Editing a nanobody against a winged helix domain

The target is a winged helix-turn-helix domain-containing protein from the archaeal order Halobacteriales, and the sequence used here may be just one domain of it.

Target sequence: MDRQSAHWMKREDERILEFLEEEGLSTASLISREVFESVSMGHVRERLHMLAGAELVGSLTTDRTHWELTQAGQRYLDGDLDAENQPRPRLGRVLRND

Starting nanobody: QVQLQESGGGLVQAGGSLRLSCAASGQIDSIYFMGWFRQAPGKEREFVALIIRSNGRLYYADSVQGRFTISRDNAETTVYLQMNSLKPEDTAVYYCAARLSKTVNLGGDDYYWGQGTQVTVSS

In silico complex, binder last:
Amino acid sequence: MDRQSAHWMKREDERILEFLEEEGLSTASLISREVFESVSMGHVRERLHMLAGAELVGSLTTDRTHWELTQAGQRYLDGDLDAENQPRPRLGRVLRND
Amino acid sequence: QVQLQESGGGLVQAGGSLRLSCAASGQIDSIYFMGWFRQAPGKEREFVALIIRSNGRLYYADSVQGRFTISRDNAETTVYLQMNSLKPEDTAVYYCAARLSKTVNLGGDDYYWGQGTQVTVSS
């Protein structure tokens, strides 16, 4: 079953979600090092916040440094959820429509 | 069902050390991680440290990195928190926690908690 991505998603987003599926819990630093050759920790953190806005990931900690996959994120990876139907990430949706 | 029992709290002067223990019983084979959270008076409960059961990977809050060490026994039923270089801001009730699920249900609480053990750091 093919995954149904949303218009605001970037290529890095699926790689992040796949890593969280395998690891279960992670940080932007670990994801940047293990998943990507040239994507910075800052960019990974931006994508994690976007994914959190769509409820595809959640933060274990109140300081938002430790991340995990939600059940919606798992369903997205399984092809069982259309990411366009998730809550729209605040920053990307608002800015892009302008 | 998982039961958690903490021990090792107490009163210590700043710069001192304490070691907390948490023993798990019940359906321990289904635990995804065990770890420690703490709650100071008037504050929300916050993450301190955890260990992933399957691979032993460790995670720490920034505020304790380099001062606290989480570890476990060979049977993987007891986790320890070695707390060094303690500061007054480390004063809190420390709770052992276990979670069974790799993924979270947003809005749900998937944790099992111990009763808590008081750590007080005097200046």

The site spans helices, strands and loops of the target. It includes the acidic run Glu21 to Glu23, the loop that follows, a patch around Leu60, and the stretch from Glu68 to Gln71. The binder meets it with its three variable loops, CDR1 to CDR3, and part of its framework. Numbering is sequential along each chain and follows no antibody scheme.

Nothing here is measured in a laboratory: every structure and every outcome comes from a predictive model. Each mutant is made from the running best and compared with it.

We begin with Asn105Ile in CDR3, where the binder's asparagine rests against the target's Gln71. By the model, the mutant is about as likely to bind as the starting design, which stays the running best. Isoleucine keeps the same contact, suggesting that the amide is dispensable.

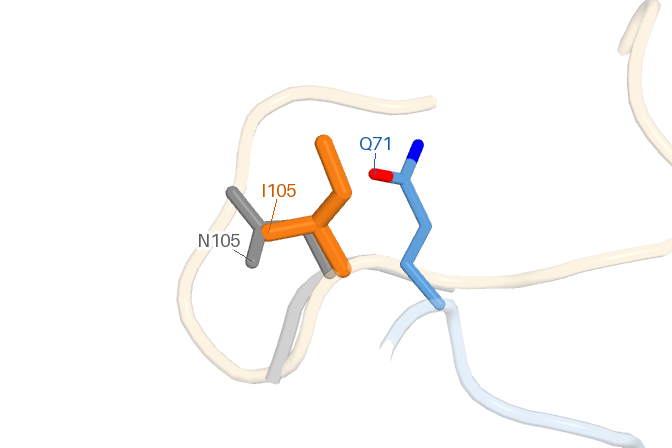
Asn105Ile beside Gln71, with the old side chain in gray, the new one in orange and the target's residues in blue. Here and below, any dashes link polar atoms that lie close in one sampled model; the discussion ignores those that don't recur across predictions.

Thr103Ile changes a CDR3 residue lying against the target's Leu69, Thr70 and Gln71. This mutant is more likely to bind, by the model, and becomes the running best. Isoleucine keeps those neighbors, and replacing a hydroxyl with hydrocarbon probably improves the packing. Elsewhere, the binder's Tyr32 lets go of the target's Glu23 and Gly24, and its Phe47 leaves His66.

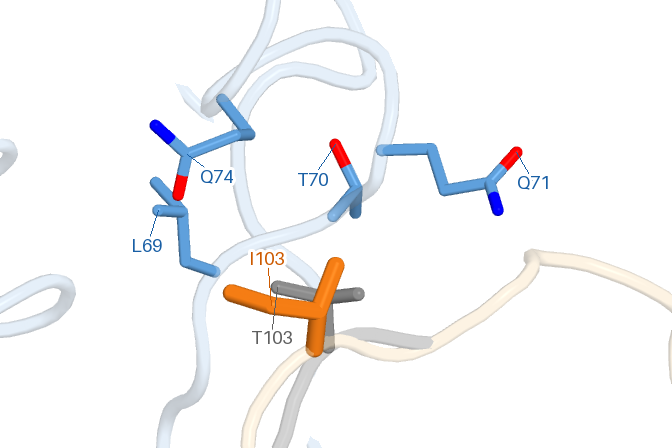
Thr103Ile with the target's Leu69, Thr70, Gln71 and Gln74.

Tyr32Gln replaces a CDR1 tyrosine that now hydrogen-bonds to the backbone of the target's Leu25. The model finds the mutant less likely to bind. Glutamine makes no lasting contact, and several other contacts rearrange. The long, rigid tyrosine may place its hydrogen-bonding group where a flexible amide cannot.

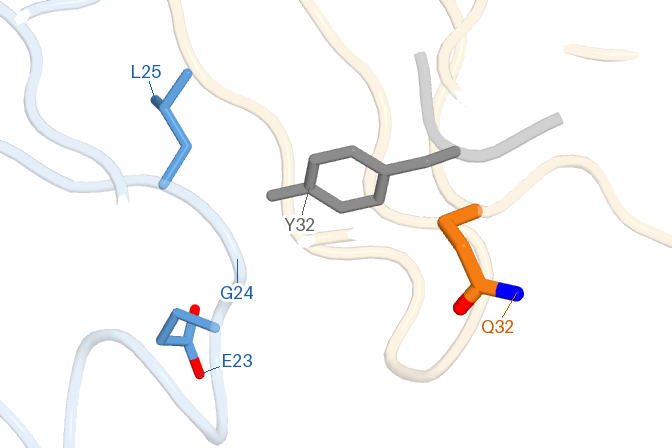
Tyr32Gln with the target's Glu23, Gly24 and Leu25.

Tyr111Arg alters a CDR3 residue that only grazes the target's Leu60. Binding becomes more likely, by the model, and the edit is carried forward. Arginine also just grazes Leu60, but the binder's Phe33 replaces its Phe47 against that leucine, and the binder's Asp62 no longer sits near the like-charged Asp63 of the target. The benefit may therefore be indirect.

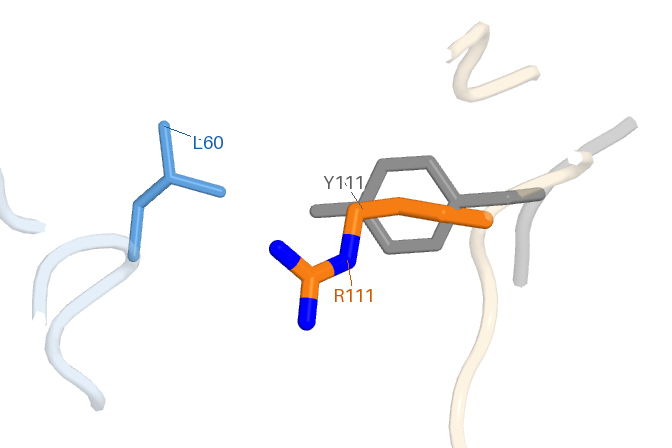
Tyr111Arg near the target's Leu60.

Phe33Leu, Arg57Met and Lys102Arg come together, one in each CDR. Phe33 lies on the target's Leu60 and Arg57 on its Leu30, while Lys102 hydrogen-bonds to the backbone of Glu21 and Glu22 and rests on Gly24. The mutant is far less likely to bind, by the model. Leucine and methionine hold no stable contacts, and arginine merely brushes the target. Keeping the positive charge at 102 does not keep its hydrogen bonds here, though no single edit can be blamed.

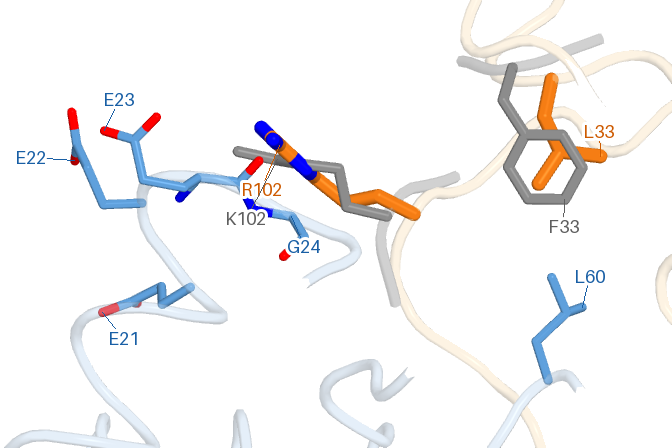
Lys102Arg and Phe33Leu with the target's Glu21 to Gly24 and Leu60.

Asp29Arg reverses a charge in CDR1, at a residue with no lasting target contact. The model sees essentially no change in the likelihood of binding, so the running best stands. Arginine finds no partner either, probably because it is too far from the target.

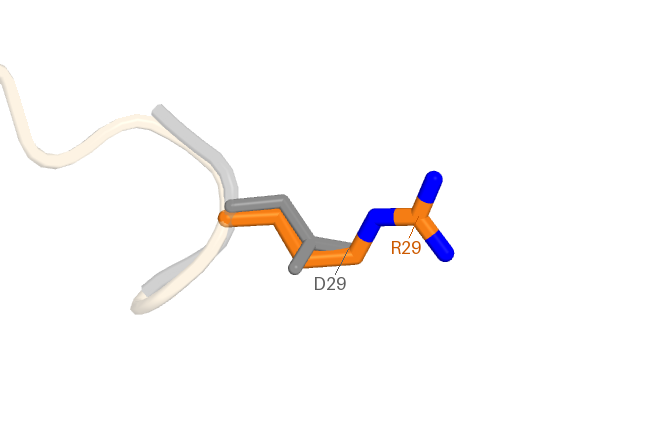
Asp29Arg, with no target residue close enough to draw.

Next door, Ser30Arg replaces another binder residue that stays clear of the target. The mutant is about equally likely to bind, by the model, and is not kept. This arginine also goes unpaired, so adding positive charge against an acidic target is not automatically useful.

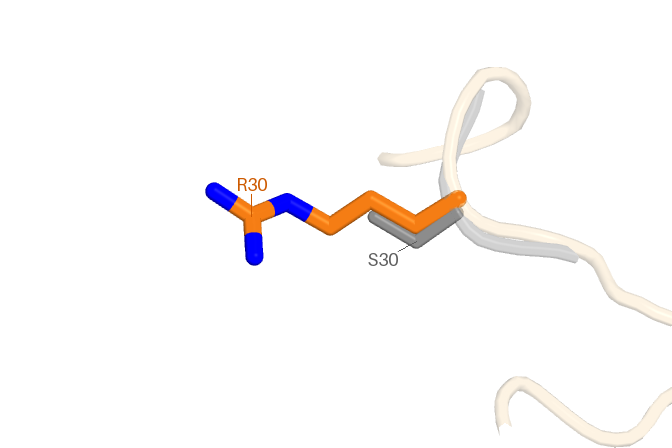
Ser30Arg, with no target residue near enough to show.

Asn105Leu returns to the CDR3 asparagine that rests on the target's Gln71. By the model, this mutant is less likely to bind. Leucine loses the contact that isoleucine kept. The two isomers branch at different carbons, so shape may matter more than hydrophobicity here, although they are tested in different backgrounds.

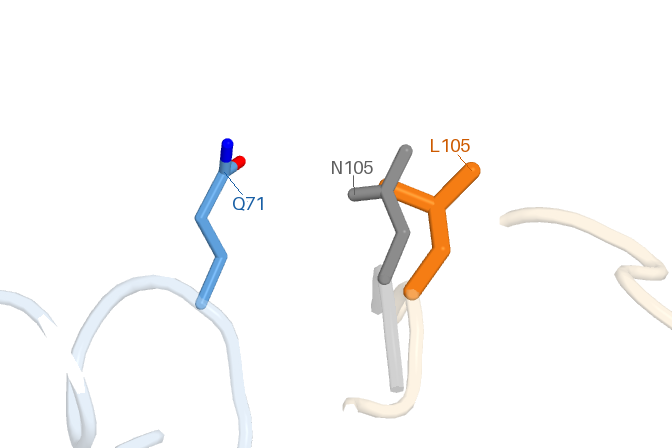
Asn105Leu beside the target's Gln71.

Lys102Trp replaces the CDR3 lysine that hydrogen-bonds to the backbone of the target's Glu21 and Glu22. The model makes binding far less likely and cannot place the nanobody with confidence. Those target residues lie at the end of a helix, where free carbonyls commonly welcome a slender side chain tipped with an ammonium group. A bulky indole is probably a poor substitute.

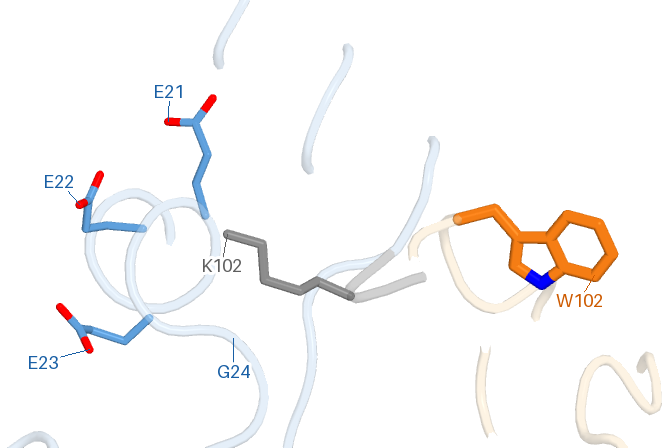
Lys102Trp, laid onto the earlier design's pose, with the target's Glu21 to Gly24.

Ile103Pro changes the CDR3 residue nestled against the target's Leu69, Thr70 and Gln71. The mutant is far less likely to bind, by the model, and no reliable pose emerges. Proline restricts the backbone and may distort the binder's neighboring Val104, whose backbone hydrogen-bonds to that of Leu69 and Gln71.

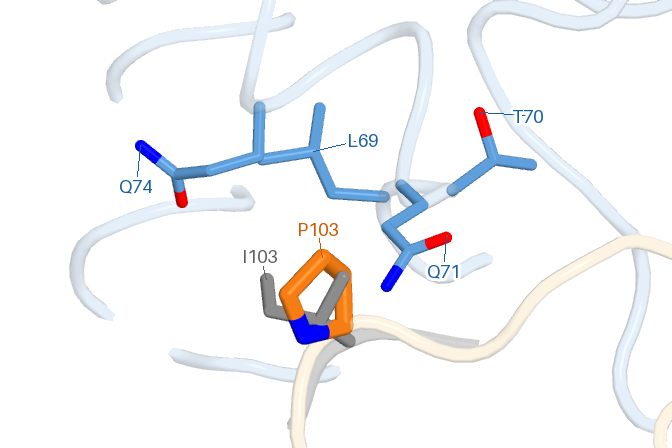
Ile103Pro with the target's Leu69, Thr70, Gln71 and Gln74.

Leu50Met and Tyr59Arg in CDR2 are combined with Val104Ile in CDR3. Leu50 touches the target's Leu25, and Tyr59 hydrogen-bonds to that residue's backbone while lying against Leu25, Thr27 and His66. Val104 adds packing on Glu68 and Thr70 to its backbone bonds. By the model, binding is far less likely. Methionine keeps Leu25 and arginine gains a salt bridge to Glu23, but the arginine misses Thr27 and His66. Isoleucine reaches Gly58 yet drops the backbone bond to Gln71, and the binder's Tyr32 loses its hydrogen bond. The new contacts apparently fail to repay the lost ones.

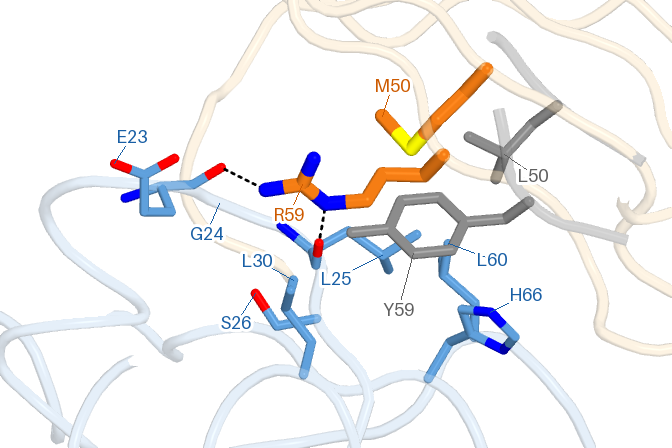
Tyr59Arg and Leu50Met with target residues including Glu23, Leu25, Leu30 and His66.

Another mutant joins Leu50Ile, Arg57Tyr and Leu106Phe. The old residues touch the target's Leu25, its Leu30, and its Glu55 and Thr70, respectively. The combination is less likely to bind, by the model. Isoleucine keeps Leu25 and adds Leu60, phenylalanine keeps both neighbors, and tyrosine makes no stable contact. Losing Leu30 may contribute, but the edits cannot be separated.

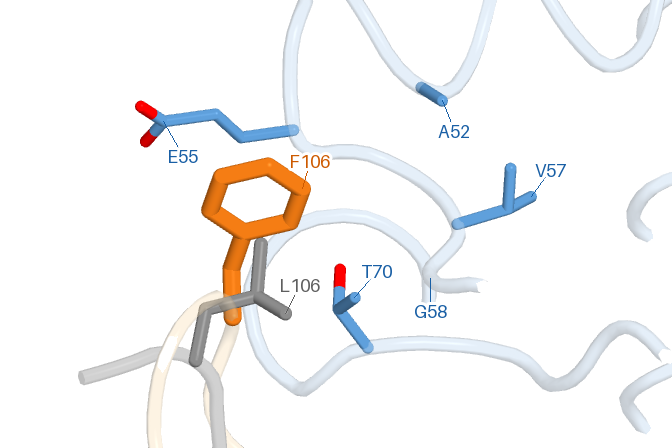
Leu106Phe with the target's Ala52, Glu55, Val57, Gly58 and Thr70.

Leu50Phe, Arg57Tyr and Arg99Tyr put aromatic rings in place of the CDR2 residues touching the target's Leu25 and Leu30, and of the CDR3 arginine that forms a salt bridge with its Glu68. The model rates this mutant far less likely to bind and offers no dependable pose. Crowding or the loss of the charge pair could each be responsible.

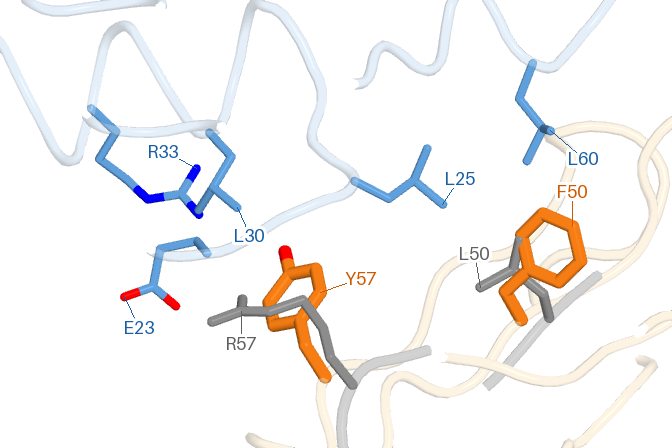
Arg57Tyr and Leu50Phe with target residues including Leu25, Leu30 and Leu60.

Arg99Tyr alone changes only the binder's partner for the target's Glu68. Binding is far less likely, by the model, again without a trustworthy pose. This edit could thus account for the previous result by itself. Neutral tyrosine cannot form the salt bridge, which appears to anchor the complex.

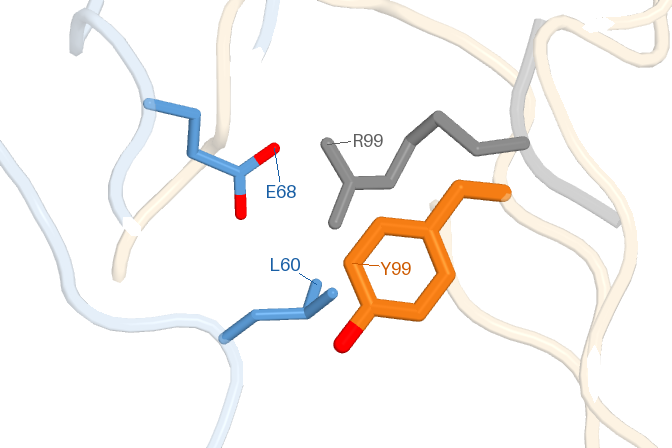
Arg99Tyr with the target's Leu60 and Glu68.

Ile103Val shortens the CDR3 side chain that meets the target's Leu69, Thr70 and Gln71. The mutant is about as likely to bind, by the model, and isoleucine stays. Valine keeps the same neighbors, though the binder's Asp62 again nears the target's Asp63. Valine resembles threonine in shape, which suggests that nonpolar character matters more here than length.

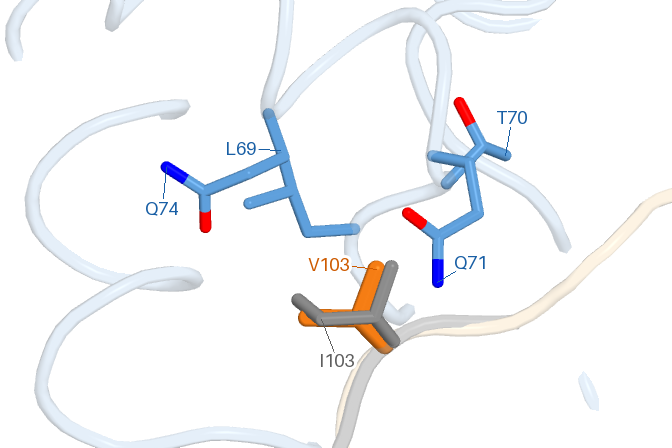
Ile103Val with the target's Leu69, Thr70, Gln71 and Gln74.

Asp29Ser, Leu58Ile and Asp110Asn change one residue in each CDR, none in lasting contact with the target. By the model, the mutant is more likely to bind, and it becomes the running best. The new residues make no stable contacts either, so contacts do not explain the gain. Less negative charge might suit this acidic target, but Asp29Arg made no difference, and none of these edits is tested alone.

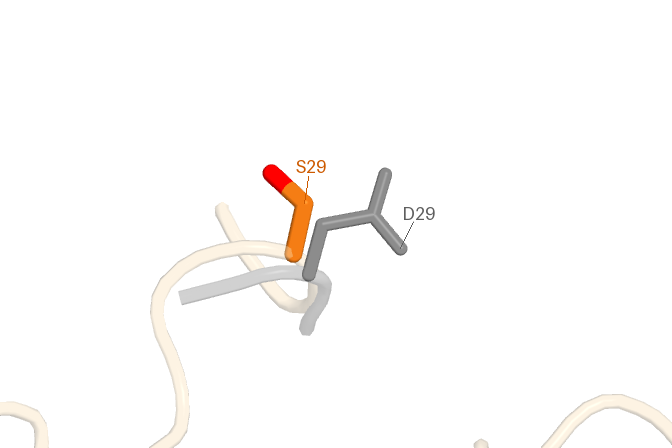
Asp29Ser, with no target residue close enough to draw.

Asn55Thr, Ile103Val and Asn105Asp are tried together. Asn55 in CDR2 has no regular target partner, Ile103 lies against the target's Leu69 to Gln71, and Asn105 now only brushes Gln71. The likelihood of binding is about unchanged, by the model, and the running best stands. Each replacement keeps its predecessor's contacts or lack of them, consistent with mild substitutions, and the binder's Tyr32 regains a hydrogen bond to the backbone of the target's Glu23.

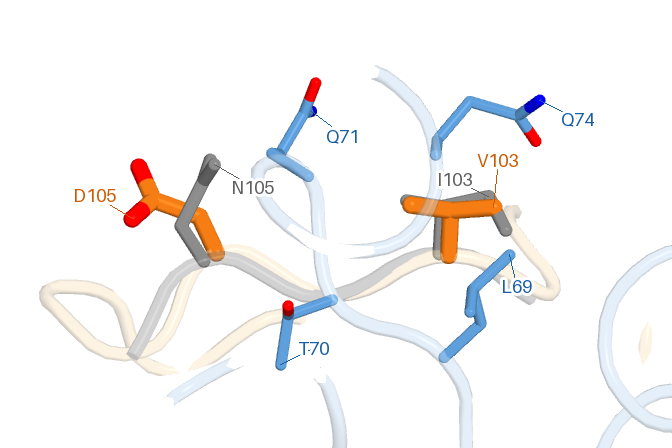
Ile103Val and Asn105Asp with the target's Leu69, Thr70, Gln71 and Gln74.

The best design overall carries Asp29Ser, Leu58Ile, Thr103Ile, Asp110Asn and Tyr111Arg. By the model, it is far more likely to bind than the starting nanobody, although its predicted interface is only moderately confident.

Final nanobody: QVQLQESGGGLVQAGGSLRLSCAASGQISSIYFMGWFRQAPGKEREFVALIIRSNGRIYYADSVQGRFTISRDNAETTVYLQMNSLKPEDTAVYYCAARLSKIVNLGGDNRYWGQGTQVTVSS

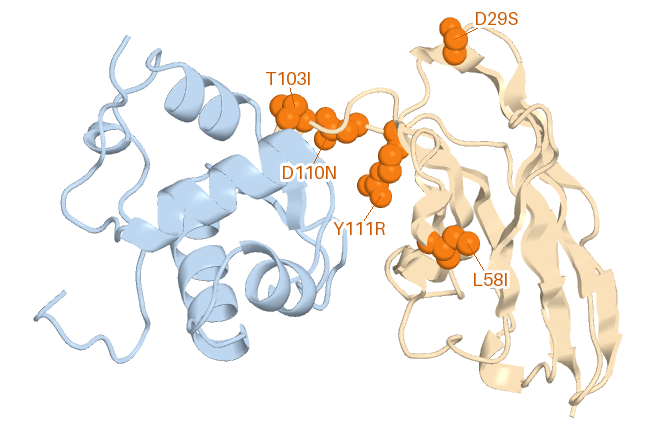
The final complex, with the target in pale blue, the binder in pale orange and side chains that differ from the start as orange spheres.

The predictions favor a binder whose CDR3 carries the interface: arginine at 99 to pair with the target's Glu68, lysine at 102 for the backbone of Glu21 and Glu22, and isoleucine or valine at 103 against Leu69 to Gln71. They also favor Tyr32 for the backbone of the target's Leu25, and arginine over tyrosine at 111. The binder's Val104 and Leu106 on the target's Thr70, Leu50 and Tyr59 on Leu25, and Phe33 and Phe37 on Leu60 seem worth keeping, though none is tested alone. Removing the aspartates at 29 and 110 is favored only as a set with Leu58Ile, and arginine at 29 or 30 adds nothing. The predictions advise against aromatic replacements at 99 and 102, proline at 103, glutamine at 32 and leucine at 105.